The target is acyl-CoA synthetase from Vibrio.

Target sequence: MNALSLIVTGLALSSTLSYASSFKEATTHQRAQFVTDSVSSEAKAEDLANKFVAEMYEKDSLALSQKLPTRHRRADKRTFEITSTSVHYKTELRHGGVPAVQGVIDVKYTYTYRAKK

Starting antibody Fv, numbered sequentially along each chain: VH: QVQLVQSGAEVKKPGSSVKVSCKASGGSFRNSVISWVRQAPGQGLEWMGGILVIYGIPNYAQKFQGRVTITADESTSTAYMELSSLRSEDTAVYYCARLRIPSFDEPPDPQRALDIWGQGTTVTVSS VL: QSALTQPASVSASPGQSITISCTGTSSDGGFIGPVSWYQQHPGKAPKLLIFDVINRASGVSHRFSGSKSGNTASLTISGLQAEDEADYYCSSRPNPIRTVFGTGTKVTVL

All structures and effects here are computed, not measured by experiment.

## Round 1: Conservative swaps

Mutating heavy-chain tyrosine 55 to phenylalanine, heavy-chain isoleucine 57 to valine and light-chain isoleucine 97 to leucine weakens predicted binding. Without the hydroxyl, Phe55 loses the hydrogen bond to target Thr85, and it trades target Tyr57 for Val87. The shorter Val57 keeps target Ala54 but lets go of Val53, while Leu97 settles against target Tyr57. The cost cannot be assigned to any one mutation, and the starting sequence remains the working design.

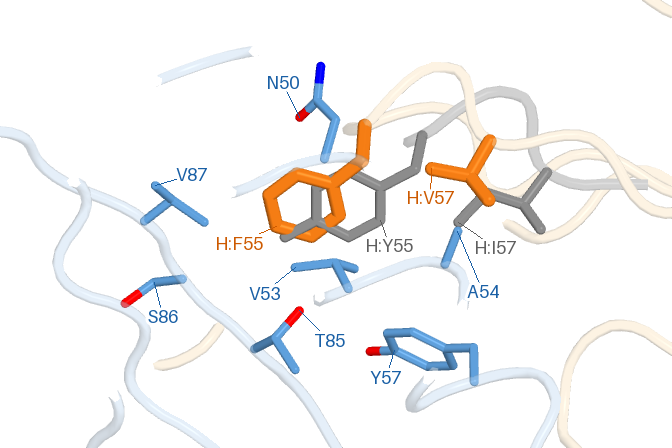
Heavy-chain tyrosine 55 to phenylalanine and isoleucine 57 to valine near target Val53, Tyr57 and Thr85, with old side chains gray, new ones orange and target residues blue. These views use one predicted model apiece and draw its polar contacts as dashes; only those that persist from model to model count as bonds in the text.

## Round 2: Moving prolines

Against the working design, a variant with heavy-chain proline 102 to serine, heavy-chain glutamate 106 to proline and light-chain proline 96 to phenylalanine is predicted to bind far more weakly. Light-chain Pro96 originally rests on target Tyr57, while the heavy-chain pair only graze the target. The variant has no reliable placement, so contacts cannot explain the loss, though moving prolines may reshape both CDR3 loops.

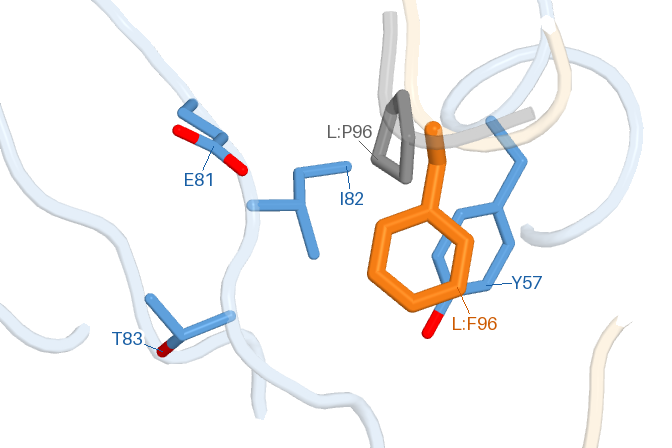
Light-chain proline 96 to phenylalanine beside target Tyr57 and Ile82.

## Round 3: Both sides of CDR-H3

With the working design as baseline, heavy-chain proline 102 to glutamine and arginine 112 to histidine sharply lower predicted affinity. Arg112 forms a salt bridge with target Glu81, which a shorter, mostly neutral histidine is unlikely to sustain. That remains an inference, since the variant's pose is uncertain.

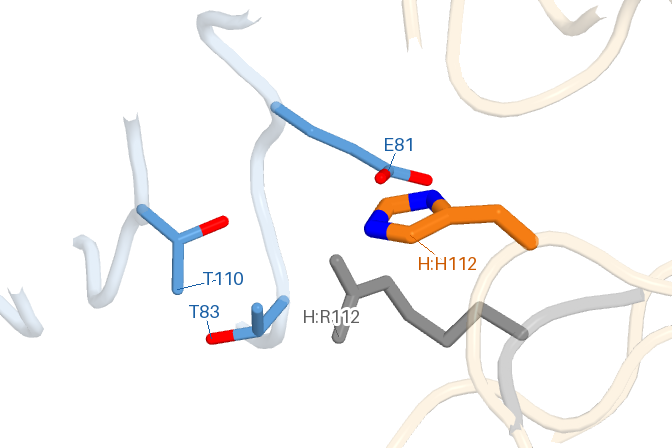
Heavy-chain arginine 112 to histidine, overlaid on the earlier pose, near target Glu81 and Thr83.

## Round 4: Light-chain 33 and 96

Bearing light-chain glycine 33 to arginine and proline 96 to serine, the antibody is expected to bind more strongly. Where Gly33 only brushes the surface, Arg33 hydrogen-bonds to target Ser61, lies against Thr79 and Glu81, and pairs with the Glu81 carboxylate. Ser96 keeps proline's contact with target Tyr57. The new contacts suggest a role for arginine's reach and charge, although neither mutation is tested alone. Both enter the working design.

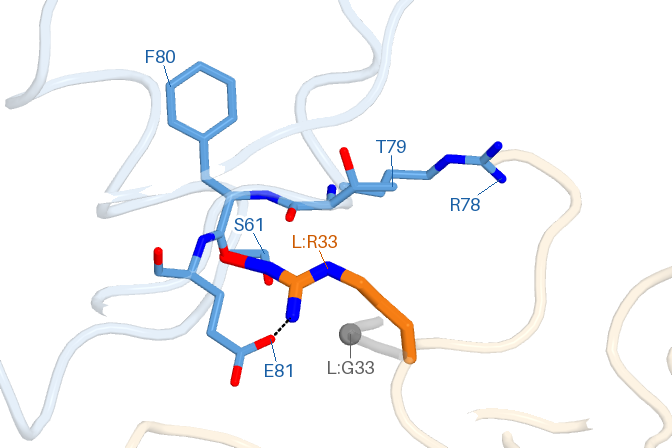
Light-chain glycine 33 to arginine among target Ser61, Thr79 and Glu81.

## Round 5: A ring and a lysine

Following heavy-chain proline 102 to phenylalanine and light-chain arginine 33 to lysine, modelled binding is much weaker. Lys33 keeps the hydrogen bond to target Ser61 but loses the Thr79 packing and the Glu81 salt bridge. Phe102 finds no lasting partner where proline skims target Thr83 and Ser84. Positive charge alone may not replace arginine here, though the ring could also be costly.

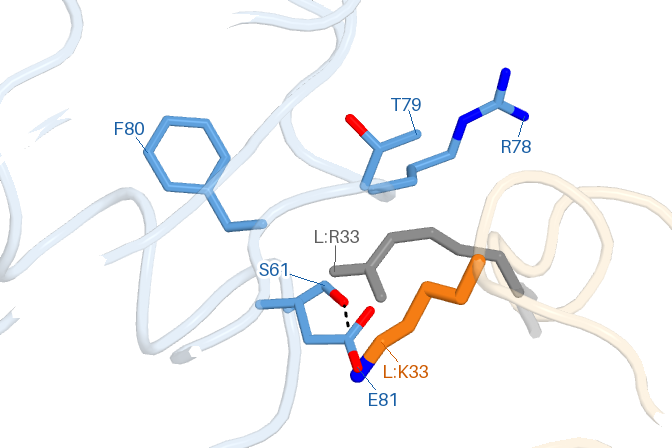
Light-chain arginine 33 to lysine near target Ser61, Thr79 and Glu81.

## Round 6: Charge in the CDR3 loops

The predicted effect of heavy-chain arginine 112 to glutamine with light-chain isoleucine 97 to glutamate is to weaken binding greatly. Glutamine cannot reproduce the salt bridge to target Glu81, and Glu97 puts an acid where isoleucine lightly touches target Tyr57. No dependable pose emerges, but a more negative binder plausibly suits this acidic region poorly.

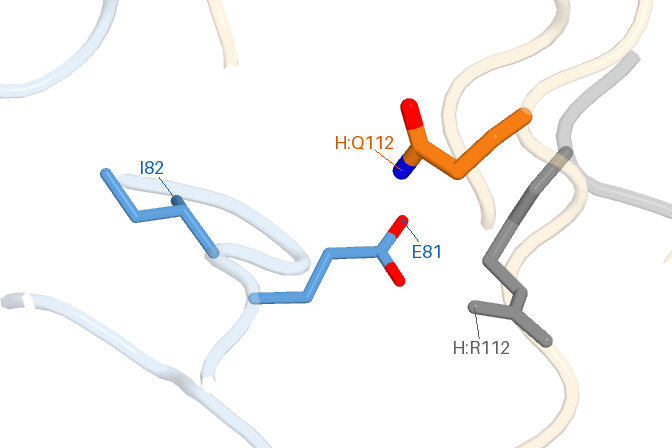
Heavy-chain arginine 112 to glutamine, overlaid on the earlier pose, beside target Glu81 and Ile82.

## Round 7: Glycines in and out

Compared with the working design, the variant with heavy-chain alanine 113 to glycine, light-chain glycine 29 to valine and light-chain arginine 33 to glycine is predicted to bind far less tightly. Reverting position 33 removes arginine's hold on target Ser61, Thr79 and Glu81. Val29 loses a faint contact with target Arg78, and position 113 has no stable contact either way. Arginine's loss is the visible explanation, but altered loop flexibility may contribute.

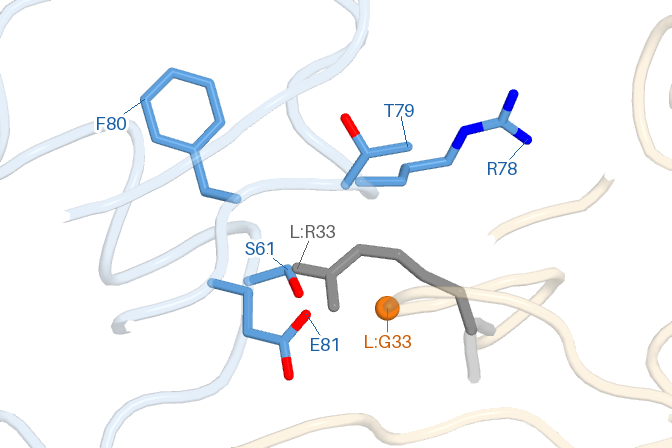
Light-chain arginine 33 to glycine near target Ser61, Arg78 and Glu81.

## Round 8: Charges for prolines

Heavy-chain proline 102 to glutamate, light-chain proline 34 to arginine and light-chain asparagine 95 to serine together raise computed affinity above the working design's. Unlike proline, Glu102 hydrogen-bonds to target Thr83 and forms a salt bridge with Lys108. Arg34, at a previously idle position, reaches target Glu81 and the Thr79 backbone. Ser95 gives up asparagine's bond to the target Glu58 backbone and rests on Asp60.

Nearby, the backbones of heavy-chain Glu106 and light-chain Pro94 gain bonds to target Lys108 and Ser61 respectively, while light-chain Arg33 loses its Ser61 bond. Matching each target charge with its opposite probably helps. All three mutations are carried forward.

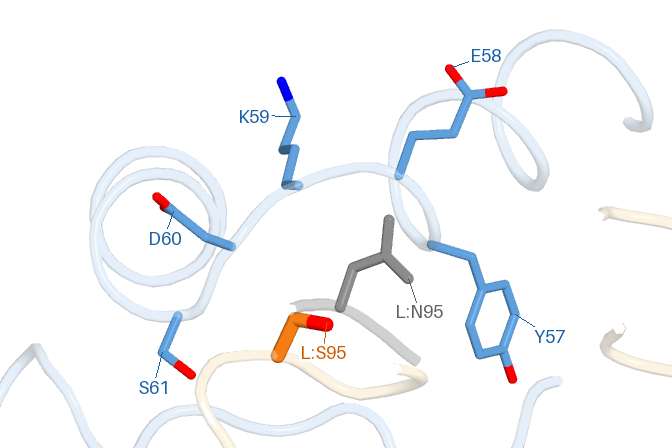
Light-chain asparagine 95 to serine beside target Glu58 and Asp60.

## Round 9: Polar groups for aromatics

Carrying heavy-chain tyrosine 55 to serine, heavy-chain phenylalanine 104 to aspartate and light-chain serine 95 to lysine, the antibody is expected to bind much less strongly. In the working design, Phe104 lies across the target strands at Arg31, Ser84 to Ser86 and Asp106 to Lys108, while Tyr55 covers target Val53 and Tyr57. Small polar residues presumably cannot fill those spaces, but the variant has no trustworthy pose to confirm this or show what Lys95 does.

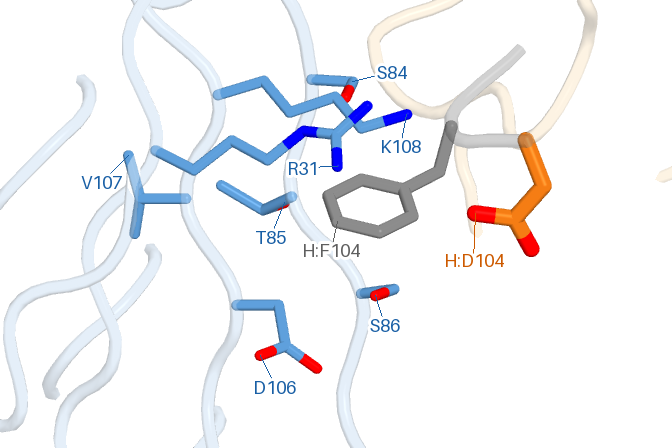
Heavy-chain phenylalanine 104 to aspartate over target Arg31, Ser84, Asp106 and Lys108.

## Round 10: Heavy-chain 55, 59 and 108

After heavy-chain tyrosine 55 to histidine, asparagine 59 to aspartate and proline 108 to alanine, predicted binding is far weaker. The contacts explain little: His55 keeps tyrosine's partners, and Ala108 still meets target His29. Heavy-chain Phe104 loses target Arg31, while light-chain Arg33 regains target Ser61. Asp59 drops a marginal contact with target Tyr57 and Glu58, perhaps repelled by the latter's charge.

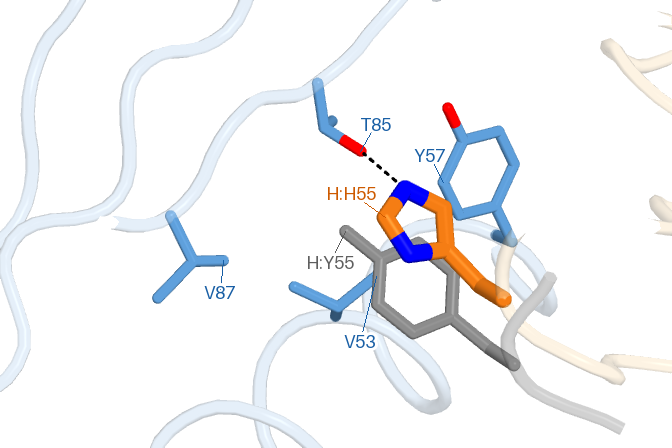
Heavy-chain tyrosine 55 to histidine among target Val53, Tyr57 and Thr85.

## Round 11: The tip of CDR-H2

Mutating heavy-chain isoleucine 54 to glutamine, tyrosine 55 to phenylalanine and isoleucine 57 to valine strengthens predicted binding. Ile54 has no regular partner, whereas Gln54 hydrogen-bonds to the target Thr85 backbone. Phe55 nestles against target Val53, Thr85 and Val87, and Val57 keeps Ala54. The backbones of heavy-chain Glu102 and Phe104 also gain bonds to target Ser84.

Phe55 and Val57 also appear in the unfavorable round 1 variant. Here glutamine may compensate for the missing tyrosine hydroxyl, although the surrounding design differs too. All three join the working design.

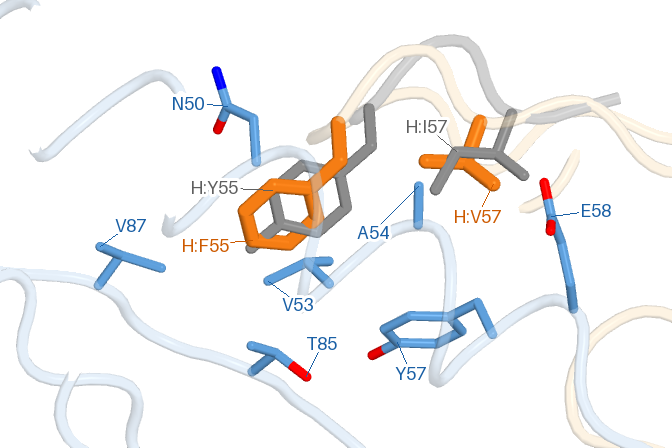
Heavy-chain tyrosine 55 to phenylalanine and isoleucine 57 to valine near target Val53, Ala54, Thr85 and Val87.

## Round 12: Around target Ile82

Set against the working design, a variant with heavy-chain asparagine 59 to histidine, heavy-chain arginine 112 to asparagine and light-chain serine 96 to valine is modelled as binding much more weakly. By now Arg112 and Ser96 both hydrogen-bond to the target Ile82 backbone. Asn112 disengages, giving up the Glu81 salt bridge too, and Val96 keeps the packing but has no hydroxyl to bond with. Heavy-chain Gln54 and Glu102 also lose hydrogen bonds. New links from His59 and light-chain Arg98 to target Glu58 apparently cannot compensate.

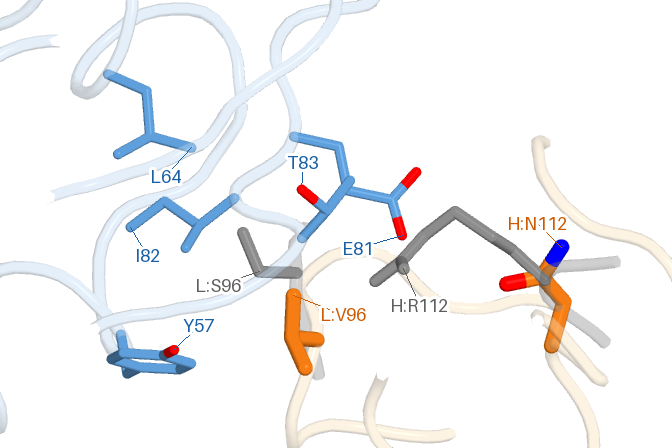
Light-chain serine 96 to valine and heavy-chain arginine 112 to asparagine near target Tyr57, Glu81 and Ile82.

## Round 13: Polar swaps in both chains

Relative to the working design, heavy-chain glutamine 54 to threonine, light-chain arginine 33 to aspartate and light-chain isoleucine 97 to glutamine greatly lower computed affinity. The shorter Thr54 loses the bond to target Thr85. Arg33 at this stage simply leans on target Thr79, whereas Asp33 sits near target Glu25, where repulsion is likely. Gln97 preserves contact with target Tyr57, but backbone bonds to target Ser84 and Ser61 are lost elsewhere.

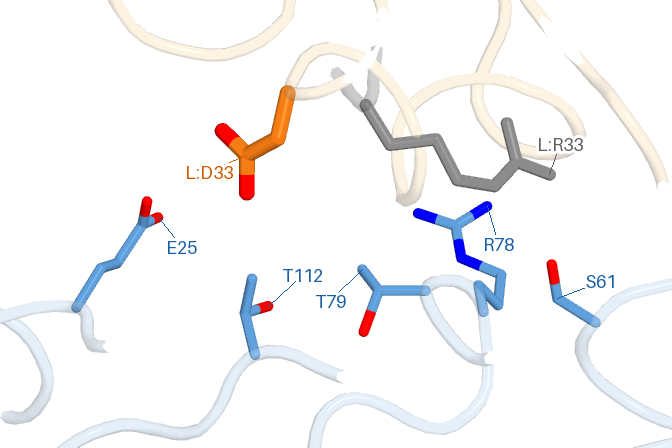
Light-chain arginine 33 to aspartate near target Glu25 and Thr79.

## Round 14: CDR-H3 and CDR-L1

With heavy-chain phenylalanine 104 to aspartate, light-chain arginine 33 to tyrosine and light-chain arginine 34 to lysine, the antibody is expected to bind far less strongly. Asp104 exchanges the ring's broad packing for a salt bridge to target Lys108, heavy-chain Glu102 loses its own bridge to that lysine, and the pose shifts. Tyr33 still engages target Thr79, and Lys34 still pairs with target Glu81, so the missing ring seems the likeliest cause, though it is not isolated.

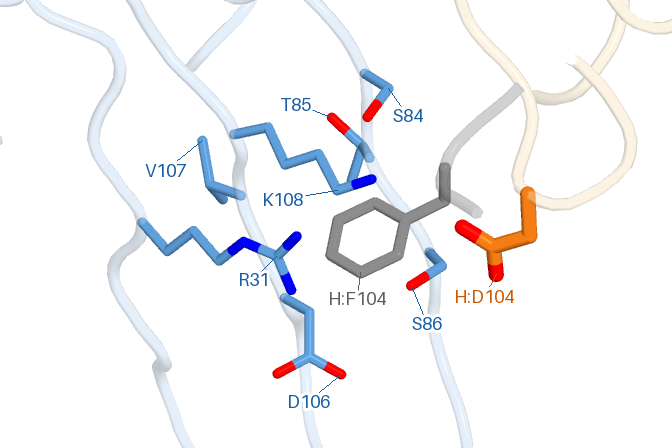
Heavy-chain phenylalanine 104 to aspartate beside target Ser84, Asp106 and Lys108.

## Round 15: Smaller side chains

Following heavy-chain leucine 52 to glycine, heavy-chain phenylalanine 104 to valine and light-chain serine 96 to alanine, predicted binding falls steeply. Gly52 loses target Tyr57, Val104 merely grazes target Lys108, and Ala96 releases target Ile82. The antibody repositions, gaining contacts around target Tyr57 and Glu58 while losing bonds to Thr85 and Lys108. Hydrophobic character alone may be insufficient at position 104.

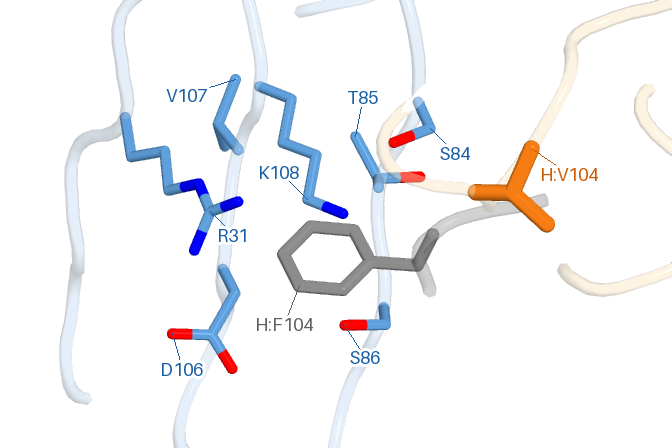
Heavy-chain phenylalanine 104 to valine over target Arg31, Thr85 and Lys108.

## What the target wants

The best design comes from round 11, retains the mutations of rounds 4 and 8, and is predicted to bind far better than the start, with a confidently modelled interface.

Final sequence: VH: QVQLVQSGAEVKKPGSSVKVSCKASGGSFRNSVISWVRQAPGQGLEWMGGILVQFGVPNYAQKFQGRVTITADESTSTAYMELSSLRSEDTAVYYCARLRIESFDEPPDPQRALDIWGQGTTVTVSS VL: QSALTQPASVSASPGQSITISCTGTSSDGGFIRRVSWYQQHPGKAPKLLIFDVINRASGVSHRFSGSKSGNTASLTISGLQAEDEADYYCSSRPSSIRTVFGTGTKVTVL

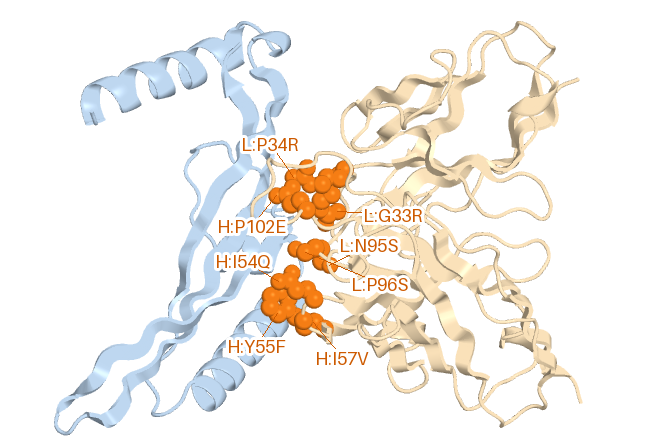
The final complex, with the target pale blue, the antibody pale orange and side chains that differ from the start as orange spheres.

Because the mutations come in groups, individual preferences are inferred. On the target strands, the predictions favor a broad aromatic at heavy-chain 104, glutamate at heavy-chain 102 for target Thr83 and Lys108, and glutamine at heavy-chain 54 to reach the target Thr85 backbone. Against the target helix bearing Val53, Ala54 and Tyr57, they favor hydrophobic packing from heavy-chain 52, 55 and 57.

Target Glu81 draws long positive side chains, supplied by heavy-chain Arg112 and light-chain Arg34 and Arg93. Light-chain Arg33 covers target Thr79, and a small hydroxyl-bearing residue at light-chain 96 suits the target Ile82 backbone.

The predictions argue against shrinking heavy-chain Phe104, replacing heavy-chain Arg112 or light-chain Arg33, and placing acids near target Glu25 or Glu58. They favor added polar contacts when the central packing and existing charge pairs stay intact.